Q: The target is the STAS domain protein of the sulfate transporter/antisigma-factor antagonist family from Pirellulaceae: MSNLGSSPVNHSNQNHRDPSIEKGPCSNNGSEQTVTCSTQQLNSLKNARKLSQELVRWMRRQTESQEQSSQSVQTLKLDLGGVDRLSSVGVNELIEINRKARKMGVKLILTEVGEAVQEVFAVTRLERMFHVVNTSPS

The starting minibinder is: MSEEELIDELEREVRKLRRVAGERARRYEFLYEAVRRGEEPNFEYELSGRKISEEEYRILRRAIRIEFRIMLRRAGLL

Computed backbone of the complex, before any changes:
């Protein structure tokens, strides 16, 4: 993937050594990325590992960018609206993504978590591990 | 509780599920066999409240929790 939700800076090399040309009154209110997940992505070992690797690459790029621009904490949102089933593989990968995000200082939020997935979290006793924010109250 | 004890508990729950749910228990029987052989099954946790009785649901919850504990232990996350 050549270009994943870069900040407003476009076309530069991946390390910004320039003095900042940004002259905004707002500092870093757009420091978040949303990634939409599907059942097939989370419940296949190969696909889940690819997703996790891509997310780690994104988080690493944000950390490097933060060093150049004094950006605030980055937020990664995983939209689970397309996830209607969760397997043992999928739960394990969400745990690993959460652990990596914490280690890298990235705030992980799960959004649009449906009833079936919430039941899996309850049964496996993971309700308190994840920060869940749904826009549709049940 | 040891892994062997968890596998024994899983077998008991799957047997209960067979008695309550008949053919719907077949995929869980396959899950148990894979777990017993030491395989890492990629098992979708399907929890369906509309098509199953409360007793079937309770058995499924226990079986899923037990299988999940085994998988976490094998993955070194527990």

How does it sit?

A: The structures and binding effects are computed estimates, untested by experiment. A binder loop pairs backbone to backbone with target Leu86 and Ser88, while the third helix covers a hydrophobic patch including target Val91, Ile95, Val123 and Leu126.

Q: In that loop, Pro41's backbone hydrogen-bonds to target Ser88, and Tyr45 pairs with target Leu86 and rests against Val91 and Val120. Is the mutant with proline 41 to valine and tyrosine 45 to phenylalanine a poorer binder?

A: Yes, it is predicted to be poorer, with no reliable placement. Proline's rigidity or tyrosine's hydroxyl may matter. The start remains the template, the best design so far.

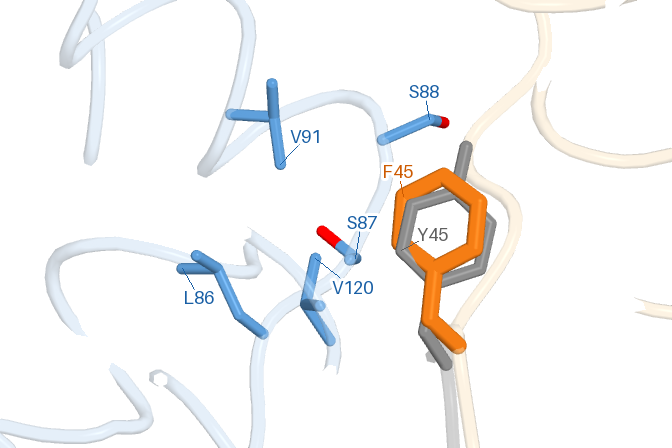
Tyrosine 45 to phenylalanine, old side chain gray and new orange, with target Leu86, Val91 and Val120 in blue. The close-ups each come from a single predicted structure, whose polar contacts are dashed; a bond that most other predictions lack is treated as absent in the text.

Q: Phe43 pairs with target Ser88. On the third helix, Tyr57 hydrogen-bonds to target Glu119, and Leu72 grazes target Asn92 and Ile95. Do phenylalanine 43 to tyrosine, tyrosine 57 to histidine and leucine 72 to glutamine improve binding?

A: No, predicted binding worsens. The pose is uncertain, and no single edit can be blamed.

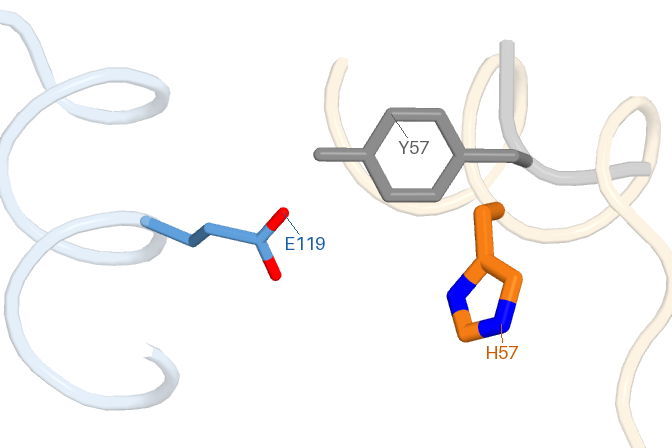
Tyrosine 57 to histidine, overlaid on the template's pose beside target Glu119.

Q: Phe68, on the same helix, contacts target Val91, Ile95, Thr124 and Leu126. Does phenylalanine 68 to leucine, with tyrosine 57 to lysine, confer improved recognition?

A: No, modeled recognition worsens, without a dependable pose. Any attraction between lysine and target Glu119 apparently cannot offset replacing both rings.

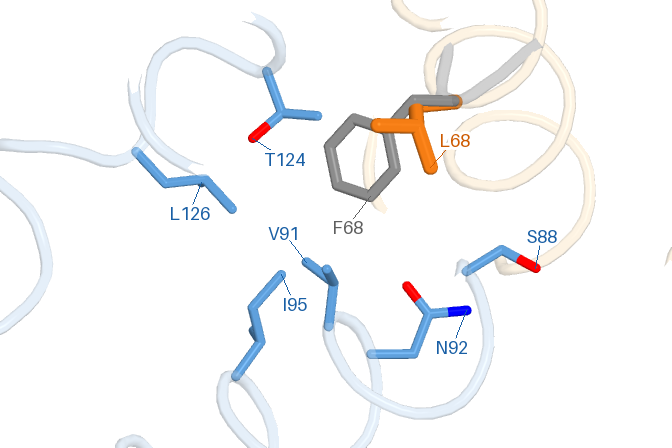
Phenylalanine 68 to leucine, overlaid on the template's pose near target Val91, Ile95 and Leu126.

Q: Tyr45 and Phe68 both touch target Val91. Do tyrosine 45 to tryptophan and phenylalanine 68 to tyrosine make a poorer binder?

A: Yes, a poorer one is expected, with its placement unclear. Extra bulk or a buried hydroxyl may suit this patch badly.

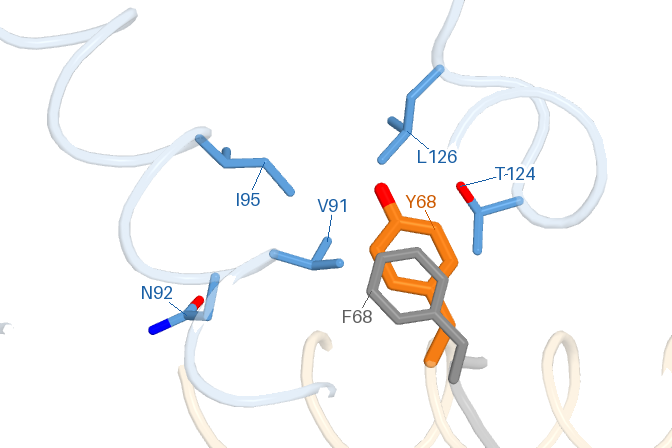
Phenylalanine 68 to tyrosine, with target Val91, Ile95 and Leu126.

Q: Does tyrosine 57 to glutamate alone, replacing the hydrogen-bond partner of target Glu119, improve binding?

A: No, computed binding worsens and no clear pose emerges. Like charges may repel, though the histidine and lysine mutants also suggest that losing tyrosine is costly here.

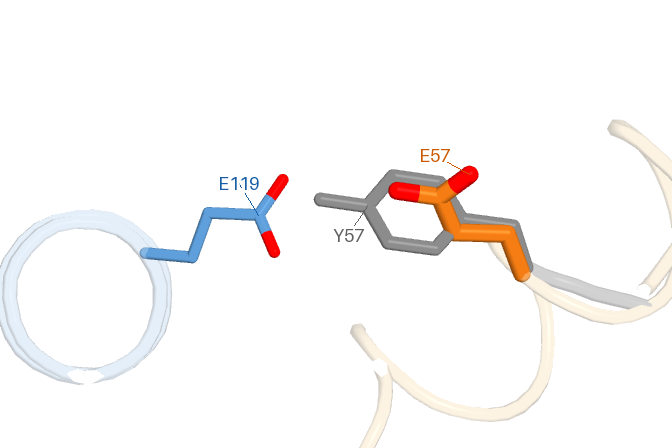
Tyrosine 57 to glutamate, overlaid on the template's pose beside target Glu119.

Q: Loop residue Glu46 lies against target Arg85, while helical Ala75 has no steady contact. Do glutamate 46 to glutamine and alanine 75 to histidine improve recognition?

A: Yes, predicted recognition improves, and both enter the template. Gln46 touches target Arg85 and Ala116, His75 brushes target Asn92, and binder Ser48 gains a backbone hydrogen bond to target Glu119. Removing a negative charge near that glutamate may help the loop settle.

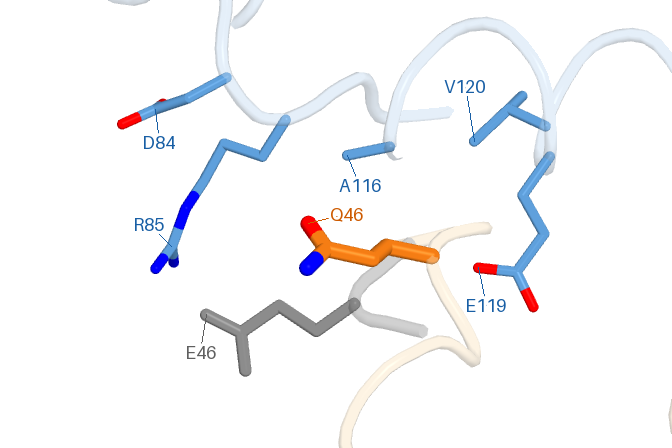
Glutamate 46 to glutamine, with target Asp84, Arg85, Ala116 and Glu119.

Q: Ser48 holds target Glu119, and Tyr45 now also reaches target Thr124. Is the mutant with tyrosine 45 to glutamine and serine 48 to tyrosine a poorer binder?

A: Yes, far poorer by prediction, with no trustworthy pose. It plausibly loses aromatic packing and crowds the serine's site.

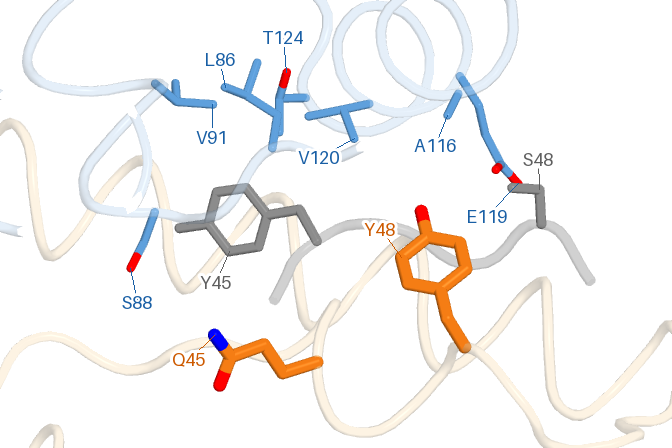
Tyrosine 45 to glutamine and serine 48 to tyrosine, overlaid on the template's pose near target Val91, Glu119 and Val120.

Q: The loop's Glu44 forms a salt bridge with target Arg85. Does glutamate 44 to aspartate improve binding?

A: Yes, in the model, and it is kept. The shorter Asp44 only skims target Arg85, Leu86 and Ser87. The bridge seems dispensable, but the contacts don't explain the gain.

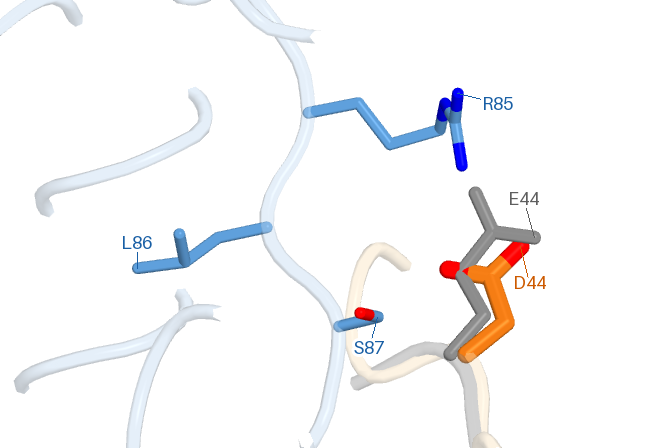
Glutamate 44 to aspartate, with target Arg85, Leu86 and Ser87.

Q: On the helix, Arg65 lies against the like-charged target Arg125, and Met71 grazes target Asn92. Do arginine 65 to glutamine and methionine 71 to alanine confer better recognition?

A: No, computed recognition worsens, although Gln65 hydrogen-bonds to target Val123's backbone and Ala71 still grazes target Asn92. Losing long side chains may outweigh any relief from repulsion.

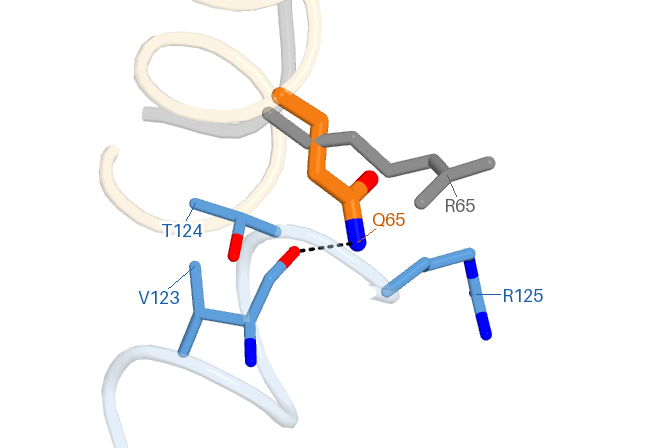
Arginine 65 to glutamine, with target Val123, Thr124 and Arg125.

Q: The loop's Asn42 hydrogen-bonds to target Ser87, Ser88 and the backbones of target Asn43 and Val89. Leu72 brushes target Ile95. Do asparagine 42 to phenylalanine and leucine 72 to methionine give a poorer binder?

A: Yes, it is predicted to be poorer. Met72 settles against target Ile95 and Phe42 against target Ser87 and Val89, but packing probably cannot replace the amide's hydrogen bonds.

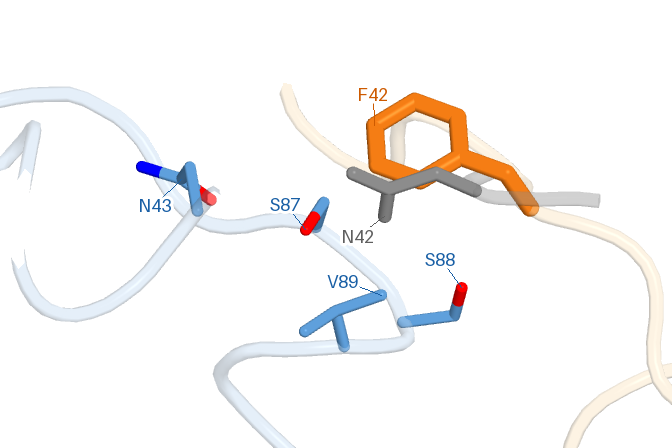
Asparagine 42 to phenylalanine, with target Asn43, Ser87, Ser88 and Val89.

Q: Tyr45 and Phe68 cover the hydrophobic patch, and Gln46 meets target Arg85 and Ala116. Do tyrosine 45 to glutamate, glutamine 46 to valine and phenylalanine 68 to isoleucine improve binding?

A: No, modeled binding is much worse. The binder shifts, Glu45 and Val46 lose steady contact, and Ile68 meets target Ser88, Val91 and Thr124. A charge facing hydrophobic surface may dislodge the loop.

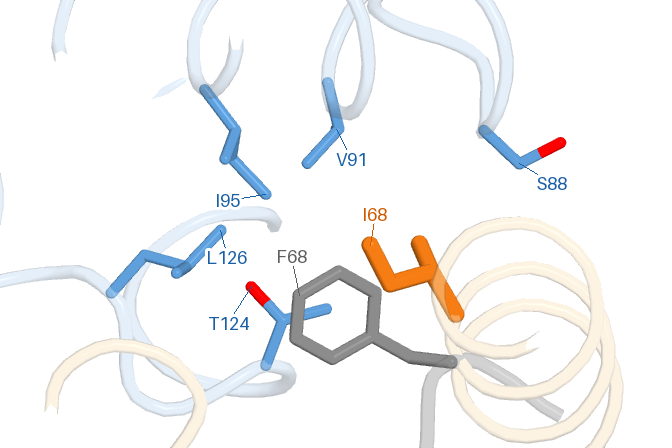
Phenylalanine 68 to isoleucine, with target Ser88, Val91 and Thr124.

Q: Asn42 bonds to target backbone, and Gln46 adjoins target Ala116. Do asparagine 42 to aspartate and glutamine 46 to glutamate improve recognition?

A: No, predicted recognition falls sharply, leaving the pose unresolved. These acids keep the amides' shapes, so added charge or lost hydrogen-bond donors are the likely cause.

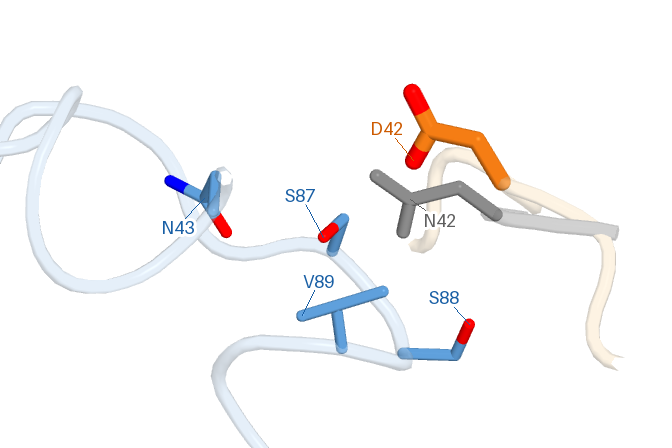
Asparagine 42 to aspartate, with target Asn43, Ser87, Ser88 and Val89.

Q: Met71 and Leu72 lightly touch target Asn92 and Ile95, respectively. Is the mutant with methionine 71 to lysine, leucine 72 to methionine and, at the hydrogen-bonding site, asparagine 42 to leucine a poorer binder?

A: Yes, it is expected to be far poorer, and cannot be placed reliably. This again suggests that position 42 needs its amide, though lysine may contribute.

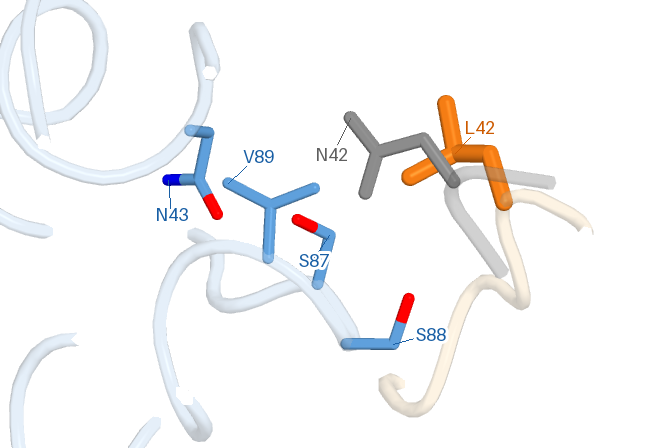
Asparagine 42 to leucine, with target Asn43, Ser87, Ser88 and Val89.

Q: Phe30 in the second helix and Glu40 in the loop lack steady contacts, while Phe43's backbone holds target Ser88. Do phenylalanine 30 to lysine, glutamate 40 to glutamine and phenylalanine 43 to leucine improve binding?

A: Yes, computed binding improves, and all join the template. Lys30 makes no steady contact, Gln40 reaches target Asn92, and Leu43 keeps the backbone pairing. Binder Gln46 and His75 gain hydrogen bonds to target Glu119 and Asn92, perhaps offsetting some that binder Asn42 loses. No edit can be credited alone.

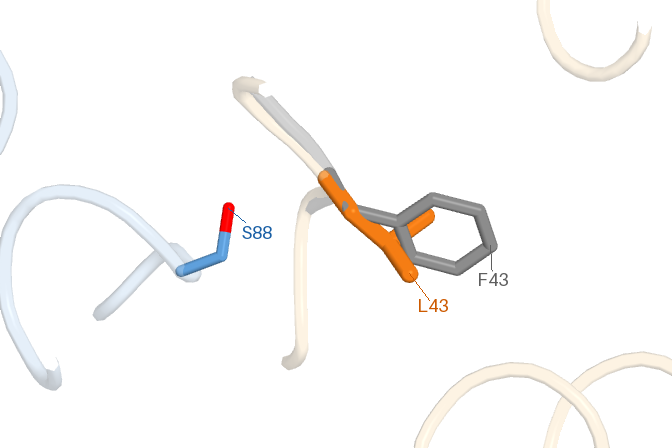
Phenylalanine 43 to leucine, with target Ser88.

Q: Gln46 now bonds to target Glu119 and Arg65 to target Val123's backbone, while Phe68 covers its patch. Do glutamine 46 to aspartate, arginine 65 to threonine and phenylalanine 68 to leucine confer improved recognition?

A: No, modeled recognition is far worse. In an altered pose, Asp46 loses contact, Thr65 bonds to target Asn92, and Leu68 meets target Ser88, Val91 and Thr124. Repulsion between Asp46 and target Glu119 may contribute.

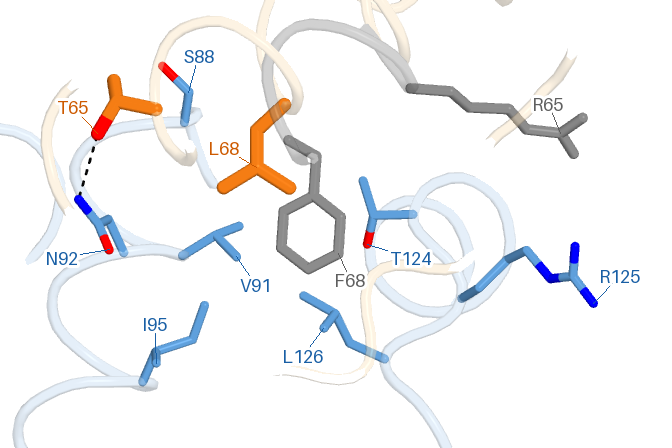
Phenylalanine 68 to leucine and arginine 65 to threonine, with target Val91, Asn92, Thr124 and Arg125.

Q: Leu77, in the binder's tail, skims target Ile95. Is the leucine 77 to lysine mutant a poorer binder?

A: No, it is predicted to be about equivalent, and the template stays. Lys77 has no lasting contact, and gains and losses elsewhere may cancel.

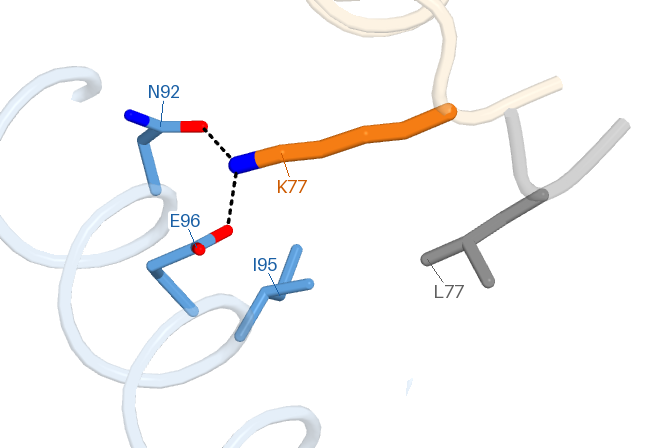
Leucine 77 to lysine, with target Asn92, Ile95 and Glu96.

Q: Phe68 still contacts target Val91, Ile95, Thr124 and Leu126, and Met71 now rests on target Ser88, Val91 and Asn92. Do phenylalanine 68 to leucine and methionine 71 to isoleucine improve binding?

A: Yes, predicted binding improves, and both are kept. Leu68 retains target Thr124 and Leu126, and Ile71 retains target Asn92. Binder Gln40 gains a hydrogen bond to target Ser88, and Asn42 regains target Asn43's backbone. More compact side chains may let the loop seat better, but earlier Leu68 mutants fare worse, so context seems to matter.

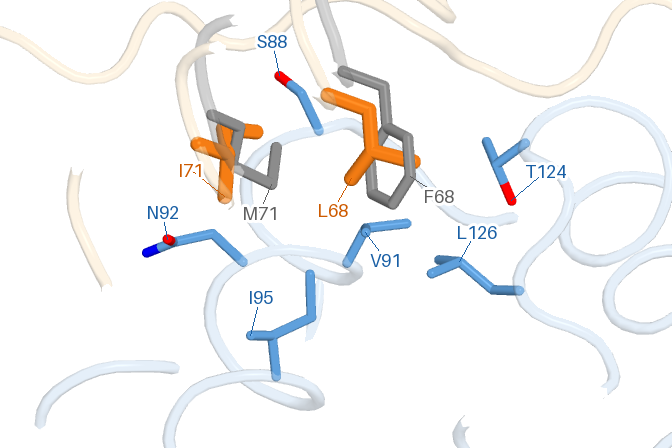
Phenylalanine 68 to leucine and methionine 71 to isoleucine, with target Asn92, Thr124 and Leu126.

Q: Which design is best overall?

A: This last one, with a confidently modeled interface and far better predicted binding than the start: MSEEELIDELEREVRKLRRVAGERARRYEKLYEAVRRGEQPNLDYQLSGRKISEEEYRILRRAIRIELRIILRRHGLL

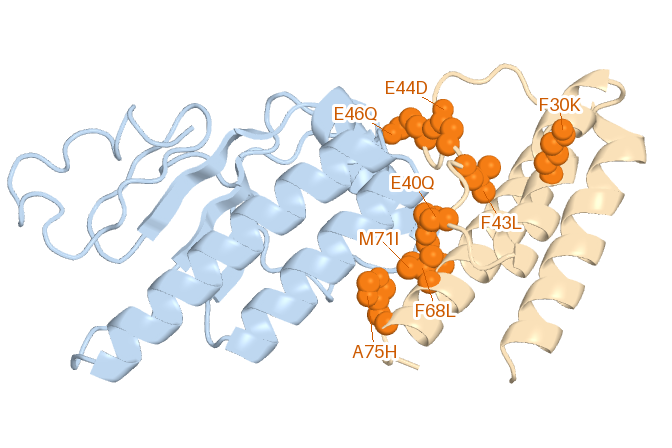
The final complex, target pale blue and binder pale orange, with side chains that differ from the start as orange spheres.

Q: What does this target want from a binder?

A: The predictions favor a loop whose backbone at positions 43 and 45 pairs with target Ser88 and Leu86. They favor asparagine at 42 for hydrogen bonding, tyrosine at 45 over target Val91 and Val120, and neutral polar Gln46 and Ser48 beside target Glu119. Aspartate is preferred to glutamate at 44, the only gain traced to a single edit.

On the helix, they favor hydrophobic side chains at 64, 68, 71 and 72, with Leu68 and Ile71 as a pair. Arg65 bonds to target Val123's backbone, and His75 joins the loop's Gln40 at target Asn92. They argue against acids at 46, replacing Asn42 or Tyr45, and, at least in the starting design, replacing Tyr57, though most of that evidence comes from combined edits.